Mutations in a minibinder against a BON domain-containing protein

The target was a BON domain-containing protein from Candidatus Nitrosacidococcus.

Target sequence: MNFCSTLLIYVLLIQNPTHALTNSQRTTPVIDHRAVEKAVETAIRNDPILDKNIHIQITNYGHTLLLTGEAANELLKERIFNIAKTTPSIEVIYDEIAVIPPITFINRIKDTWLTQKINIKMALQKEIDLSQVRIITARRIVYLFGFLTPQESKLMITLISHTRGVHKIVKILDI

Starting binder sequence: EDSEEKAFAIFLIAVFAYILKMLLEKMKKSKSPEDRKEVKEVYKEFKEDFKEEFKKILESKLLSQ

This is the structural model for those sequences.
Amino acid sequence: MNFCSTLLIYVLLIQNPTHALTNSQRTTPVIDHRAVEKAVETAIRNDPILDKNIHIQITNYGHTLLLTGEAANELLKERIFNIAKTTPSIEVIYDEIAVIPPITFINRIKDTWLTQKINIKMALQKEIDLSQVRIITARRIVYLFGFLTPQESKLMITLISHTRGVHKIVKILDI
Amino acid sequence: EDSEEKAFAIFLIAVFAYILKMLLEKMKKSKSPEDRKEVKEVYKEFKEDFKEEFKKILESKLLSQ
């Protein structure tokens, strides 16, 4: 059982508004993003070459995929991209996988803590509509994946940049 | 509003408790003084960060009245 799965289960049990706003408020047209994400994850898990030396998150928003995490070399990164490329209904792929060895257990815990701090801060802000954006953290880089107004974007970047542990903020699908 | 802030505070406590449990398990399994020192330093960072974030939630709750 990995830490991300355990935290998600725990959040659901206590009715966490942050989880509901960032993970379950996926109002995309006709595309079941969890089904898409799971299909790609399963294909990666079933690939015998990708069994080790990767740590990957797959995030779907509409017809776009965001690939984050680590792959030990370029061959593994390219193989993951090719699997993702075969996904029906996906038109664009943002490949943000770093070519480095997967991060340690301690650093994965740090990323989990950082993610939850950010989710709480965002959920407390009434000026931000979190239904239109997903927030992903990898190696202290915070990805804003979705569509934000200029005002929402500015507020989110300001709040996230003042969060202890954040190294960089990247906007994906900035329209 | 008030019940929403209580939920966030409870969630923060739960996340910290979960992380503390994982750090304690890592400490028990650590074989070298260097590994144990790293876990202790991470715990201190999380403890201070948790205190800071929890205080912010309480201050928000007071100001929201």

All structures and binding effects described here were computed, and would need to be confirmed by experiment.

The first mutant had arginine in place of Glu5 and serine in place of Leu12, both in the binder's first helix. Glu5 had grazed target Leu124, while Leu12 lay against target Trp113 and Ile120. The calculation favored the pair, and this mutant became the reference, the design on which further mutations were built and judged. Arg5 hydrogen-bonded to the target backbone at Met122, Ala123, Gln125 and Ile128, and Ser12 to target Gln116. Arginine suits the exposed carbonyls at a helix end, but the pose shifted and neither mutation could be credited alone.

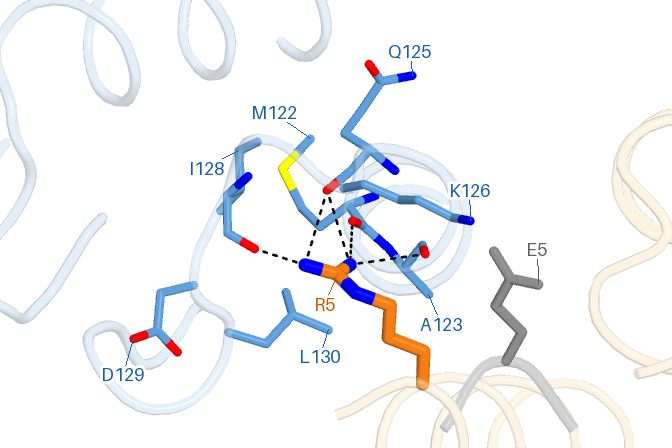
Arginine (orange) in place of binder Glu5 (gray), with target Met122, Ala123, Gln125, Ile128 and their neighbors (blue). In every panel, a dashed line is a polar contact in that particular model; the text counts only contacts that most of the models share.

Tyrosine was next put in place of binder Ala9, which had only brushed target Ile120. The predicted effect was negative. The ring reached target Ile120 and Leu124, but its bulk may have displaced the helix, since the binder lost hydrogen bonds to target Met122 and Gln116.

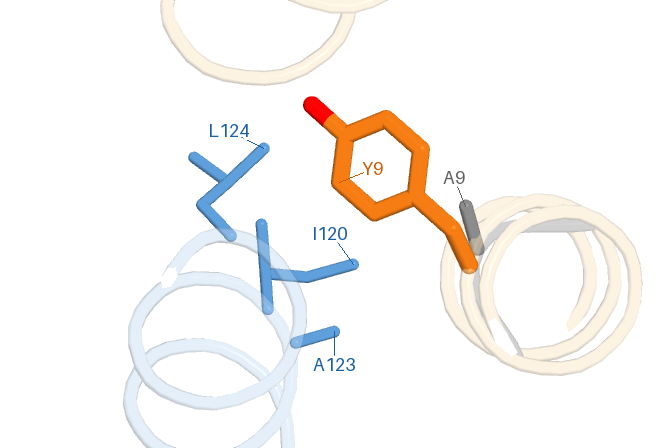
Tyrosine in place of binder Ala9, with target Ile120, Ala123 and Leu124.

In the second helix, tryptophan took the place of Phe46, which rested on target Lys110 and Trp113. This mutant was strongly disfavored by the calculation. No reliable pose emerged, possibly because the larger ring did not fit there.

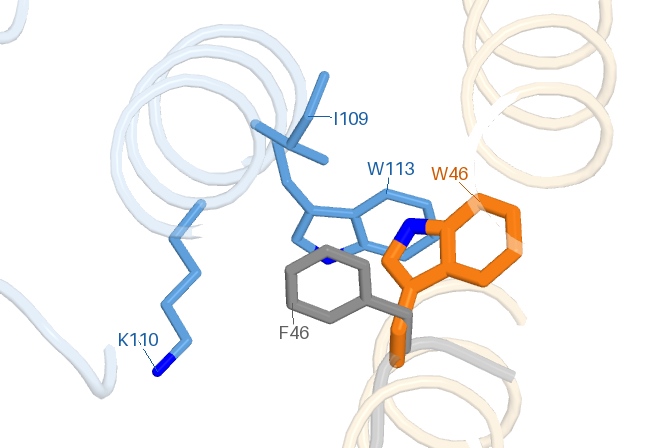
Tryptophan in place of binder Phe46, overlaid on the earlier pose with target Ile109, Lys110 and Trp113.

Isoleucine in place of binder Phe11, a residue in marginal contact with target Gln116, gave a poorer predicted binder. The new side chain was equally peripheral. The cost was probably indirect, as the pose moved and binder Arg5 and Phe8 lost some of their contacts.

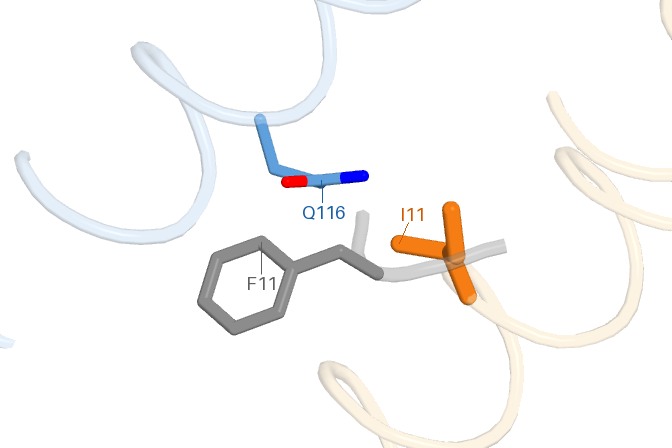
Isoleucine in place of binder Phe11, with target Gln116.

Another mutant combined tryptophan in place of Asp2, at the fringe of target Lys126, with glutamine in place of Arg5, which bonded to the target backbone. The predicted effect was strongly negative. Neither new residue held a steady contact. Loss of the arginine's hydrogen bonds was the likely cause, although the two mutations were not separated.

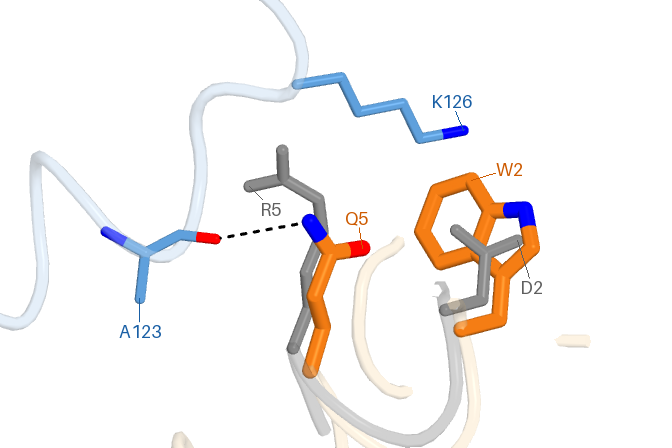
Glutamine in place of binder Arg5 and tryptophan in place of Asp2, with target Ala123 and Lys126.

Tyrosine was then tested in place of Ile57, a second-helix residue lying against target Ile120. The calculation disfavored it. Tyr57 found no lasting partner, and salt bridges gained elsewhere apparently did not make up for the lost nonpolar packing.

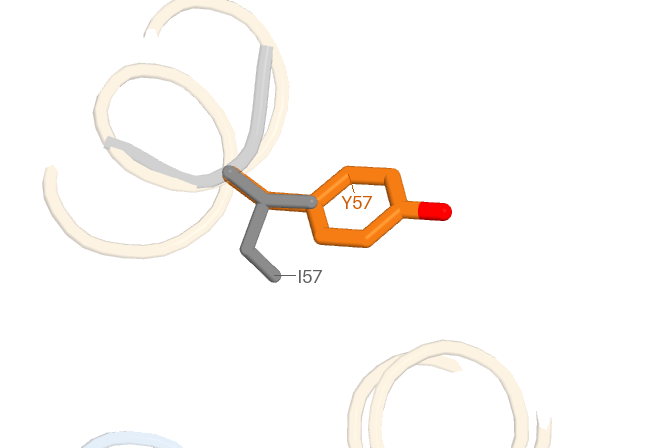
Tyrosine in place of binder Ile57.

Valine in place of binder Phe8 removed a ring that touched target Asn119, Ala123 and Leu130. The predicted effect was about neutral, and the reference was retained. Val8 met target Leu124 in a shifted pose that cost binder Arg5 hydrogen bonds. New packing against target Leu7, Tyr10 and Ile120 may have compensated.

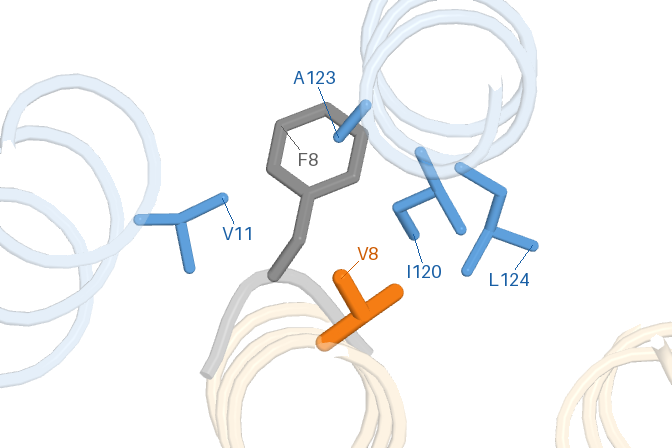
Valine in place of binder Phe8, with target Val11, Ile120, Ala123 and Leu124.

The next mutant had aspartate in place of Ile19, a first-helix residue that leaned on target Thr112 and Trp113. It was a better predicted binder and became the reference. Asp19 hydrogen-bonded to target Thr112 and touched Ile109 and Trp113, while binder Leu23 and Phe46 also reached target Ile109. A carboxylate pairs well with a threonine hydroxyl, though the benefit may equally have come from the adjusted pose.

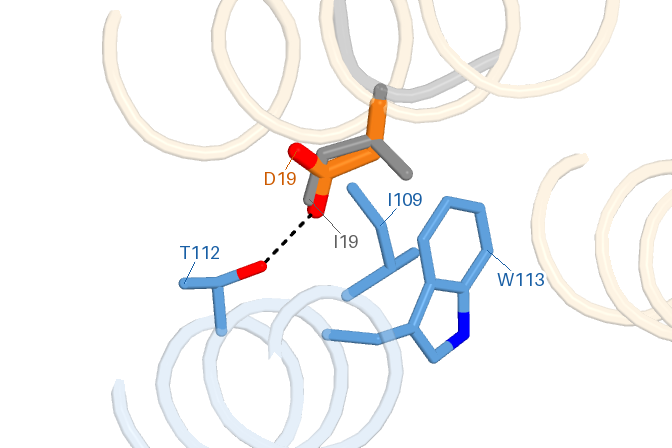
Aspartate in place of binder Ile19, with target Ile109, Thr112 and Trp113.

Glutamate in place of Asp2 and aspartate in place of Ser60 altered opposite ends of the binder chain, where the old residues skimmed target Lys126 and Leu124, respectively. The result was a much poorer predicted binder. Neither replacement engaged the target steadily, and binder Arg5 lost bonds to target Met122 and Lys126 as the pose moved. The contacts did not explain why such peripheral mutations cost so much.

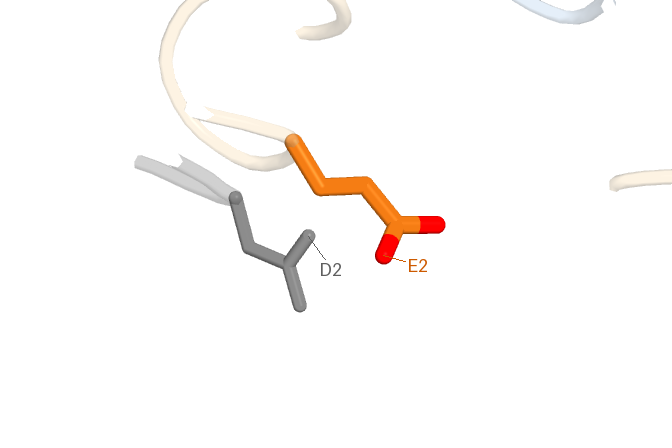
Glutamate in place of binder Asp2.

Glycine in place of binder Phe11 was paired with alanine in place of Phe46. Phe11 had no stable target contact, whereas Phe46 lay against target Ile109, Lys110 and Trp113. The pair was disfavored by the calculation. Of those partners Ala46 kept only Trp113, which lost its packing with binder Leu20 and Phe50 and its hydrogen bond to binder Asp49. Both reduced packing and glycine's tendency to loosen helices could have contributed.

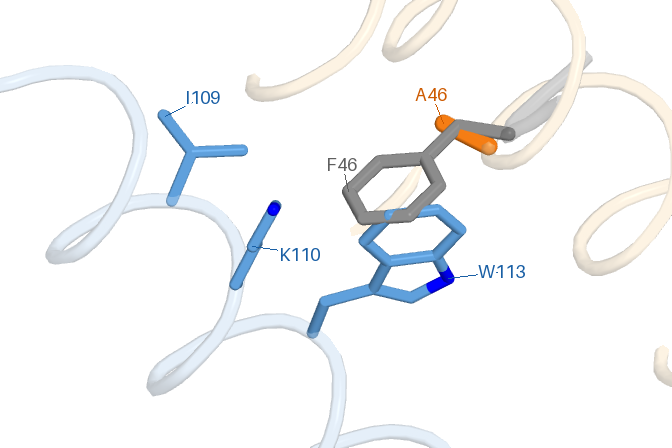
Alanine in place of binder Phe46, with target Ile109, Lys110 and Trp113.

Threonine was introduced in place of Val42, in the second helix and just within reach of target Ile106 and Lys110. Its predicted effect was negative. Thr42 settled against target Lys110, while binder Asp49 lost its packing with target Lys117. These small changes offered no clear explanation.

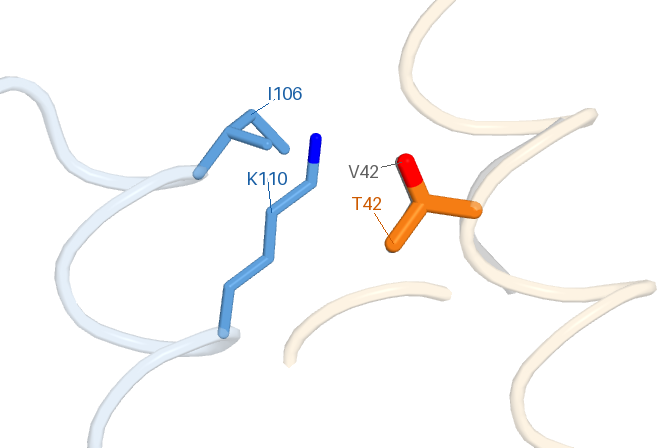
Threonine in place of binder Val42, with target Ile106 and Lys110.

A further mutant carried phenylalanine in place of Arg5, the hydrogen-bond donor to the target backbone, and aspartate in place of Met22, which rested on target Phe105. The calculation strongly disfavored it. Phe5 touched only target Ala123, and Asp22 had no steady partner. A phenyl ring cannot replace arginine's hydrogen bonds and a carboxylate is a poor match for an aromatic surface, so either mutation could have been responsible.

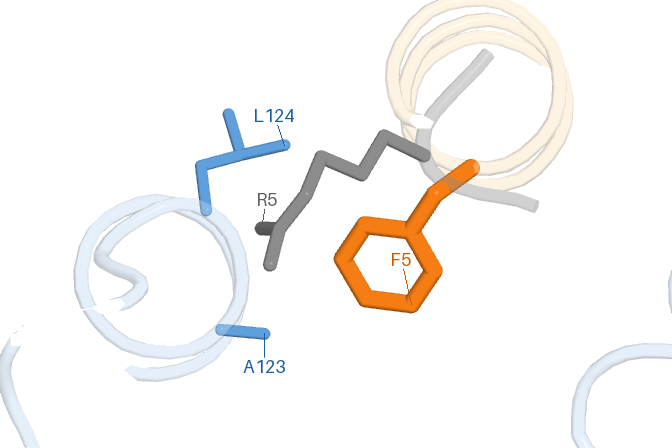
Phenylalanine in place of binder Arg5, with target Ala123 and Leu124.

Methionine in place of binder Glu4 was tested together with phenylalanine in place of Lys26. Glu4 had lightly touched target Leu130 and Ser131, and Lys26 lay along target Phe105. This mutant was a poorer predicted binder. Met4 remained marginal, while Phe26 contacted target Phe105 and Ile106. Binder Arg5 lost its bond to target Met122, but with contacts gained elsewhere the cause was unclear.

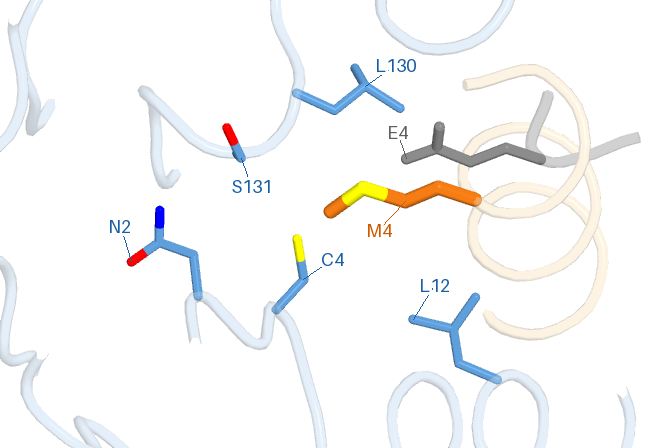
Methionine in place of binder Glu4, with target Asn2, Cys4, Leu12, Leu130 and Ser131.

Methionine was then put in place of Phe16, a first-helix residue contacting target Trp113, Gln116, Lys117 and Ile120. The predicted effect was positive, and this mutant became the reference. Met16 retained target Trp113 and Gln116, and binder Ile13 now reached target Ile120. The slimmer, flexible side chain may have let the helix settle more comfortably.

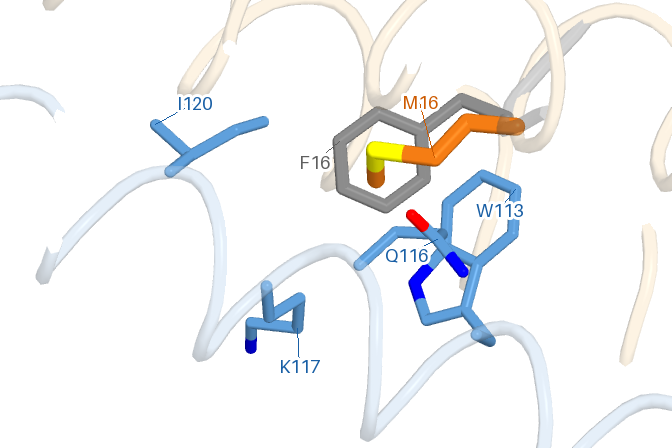
Methionine in place of binder Phe16, with target Trp113, Gln116, Lys117 and Ile120.

Threonine in place of binder Val42, still on the edge of target Ile106 and Lys110, was tried again in this background. Predicted binding was essentially unchanged, and valine stayed. Thr42 touched target Ile106, and binder Glu38 formed a salt bridge with target Lys110, which may have offset the cost seen earlier.

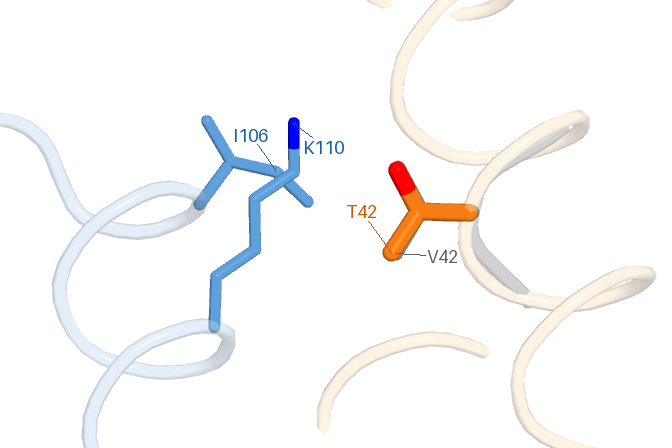
Threonine in place of binder Val42, beside target Ile106 and Lys110.

Isoleucine in place of binder Asp19 restored the starting residue, removing a side chain that bonded to target Thr112 and touched Ile109 and Trp113. The calculation showed no clear preference, so aspartate was kept. Ile19 lay against target Thr112 and Trp113. Packing with target Ile109 was lost, but binder Glu53 gained a salt bridge to target Lys121. The aspartate's earlier advantage therefore seemed to depend on the surrounding sequence.

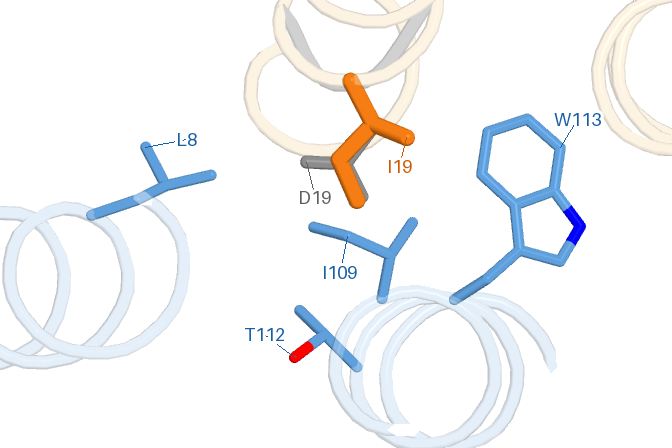
Isoleucine in place of binder Asp19, with target Leu8, Ile109, Thr112 and Trp113.

Methionine in place of binder Ile13, which sat against target Ile120, had a roughly neutral predicted effect and was not adopted. Met13 kept that contact despite a shift in pose, suggesting that either nonpolar side chain could serve.

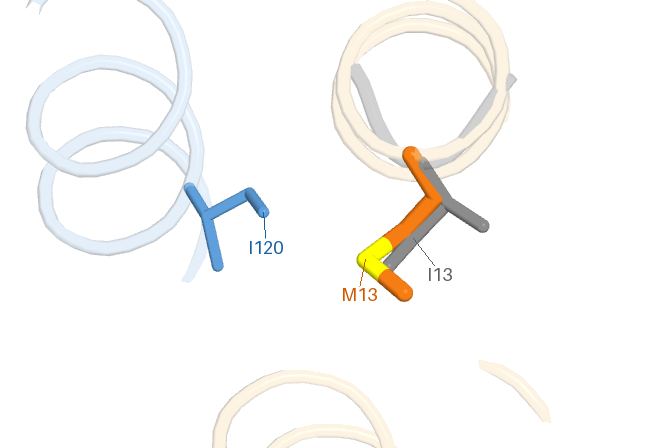
Methionine in place of binder Ile13, with target Ile120.

The best design overall carried Arg5, Ser12, Met16 and Asp19. It was a far better predicted binder than the starting design, and its interface was modelled with confidence.

Final binder sequence: EDSERKAFAIFSIAVMAYDLKMLLEKMKKSKSPEDRKEVKEVYKEFKEDFKEEFKKILESKLLSQ

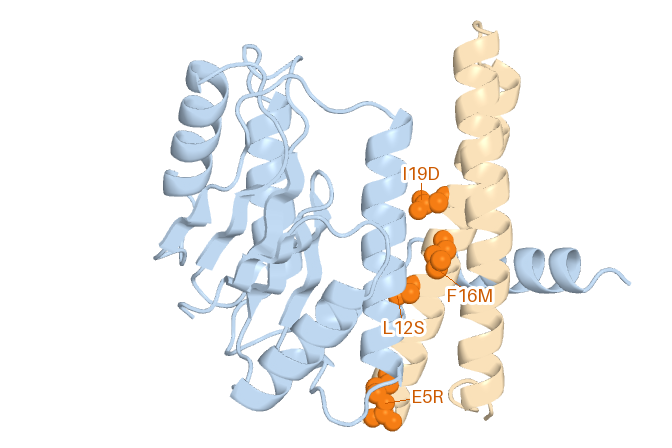
The final complex, with the target in pale blue, the binder in pale orange and the mutated side chains as orange spheres.

Overall, the predictions favored a binder that covered the target's helical face from Phe105 to Ala123 with nonpolar side chains and a few well-placed polar ones. In the first helix, they favored arginine at position 5 to bond with the target backbone near Ala123, together with serine at 12 for target Gln116. Methionine was preferred to phenylalanine at 16, beside target Trp113. With that methionine present, position 19 accepted aspartate or isoleucine, and position 13 isoleucine or methionine. In the second helix, the predictions favored keeping Phe46 against target Ile109, Lys110 and Trp113, and Ile57 against target Ile120. Binder Asp49 bonded to target Trp113 and Lys117, but was never varied.

The calculations argued against bulkier aromatic residues at binder positions 9, 46 and 57, and against replacing Phe11 despite its scant contact. Both mutants that gave up Arg5 were much poorer predicted binders, although each carried a second mutation.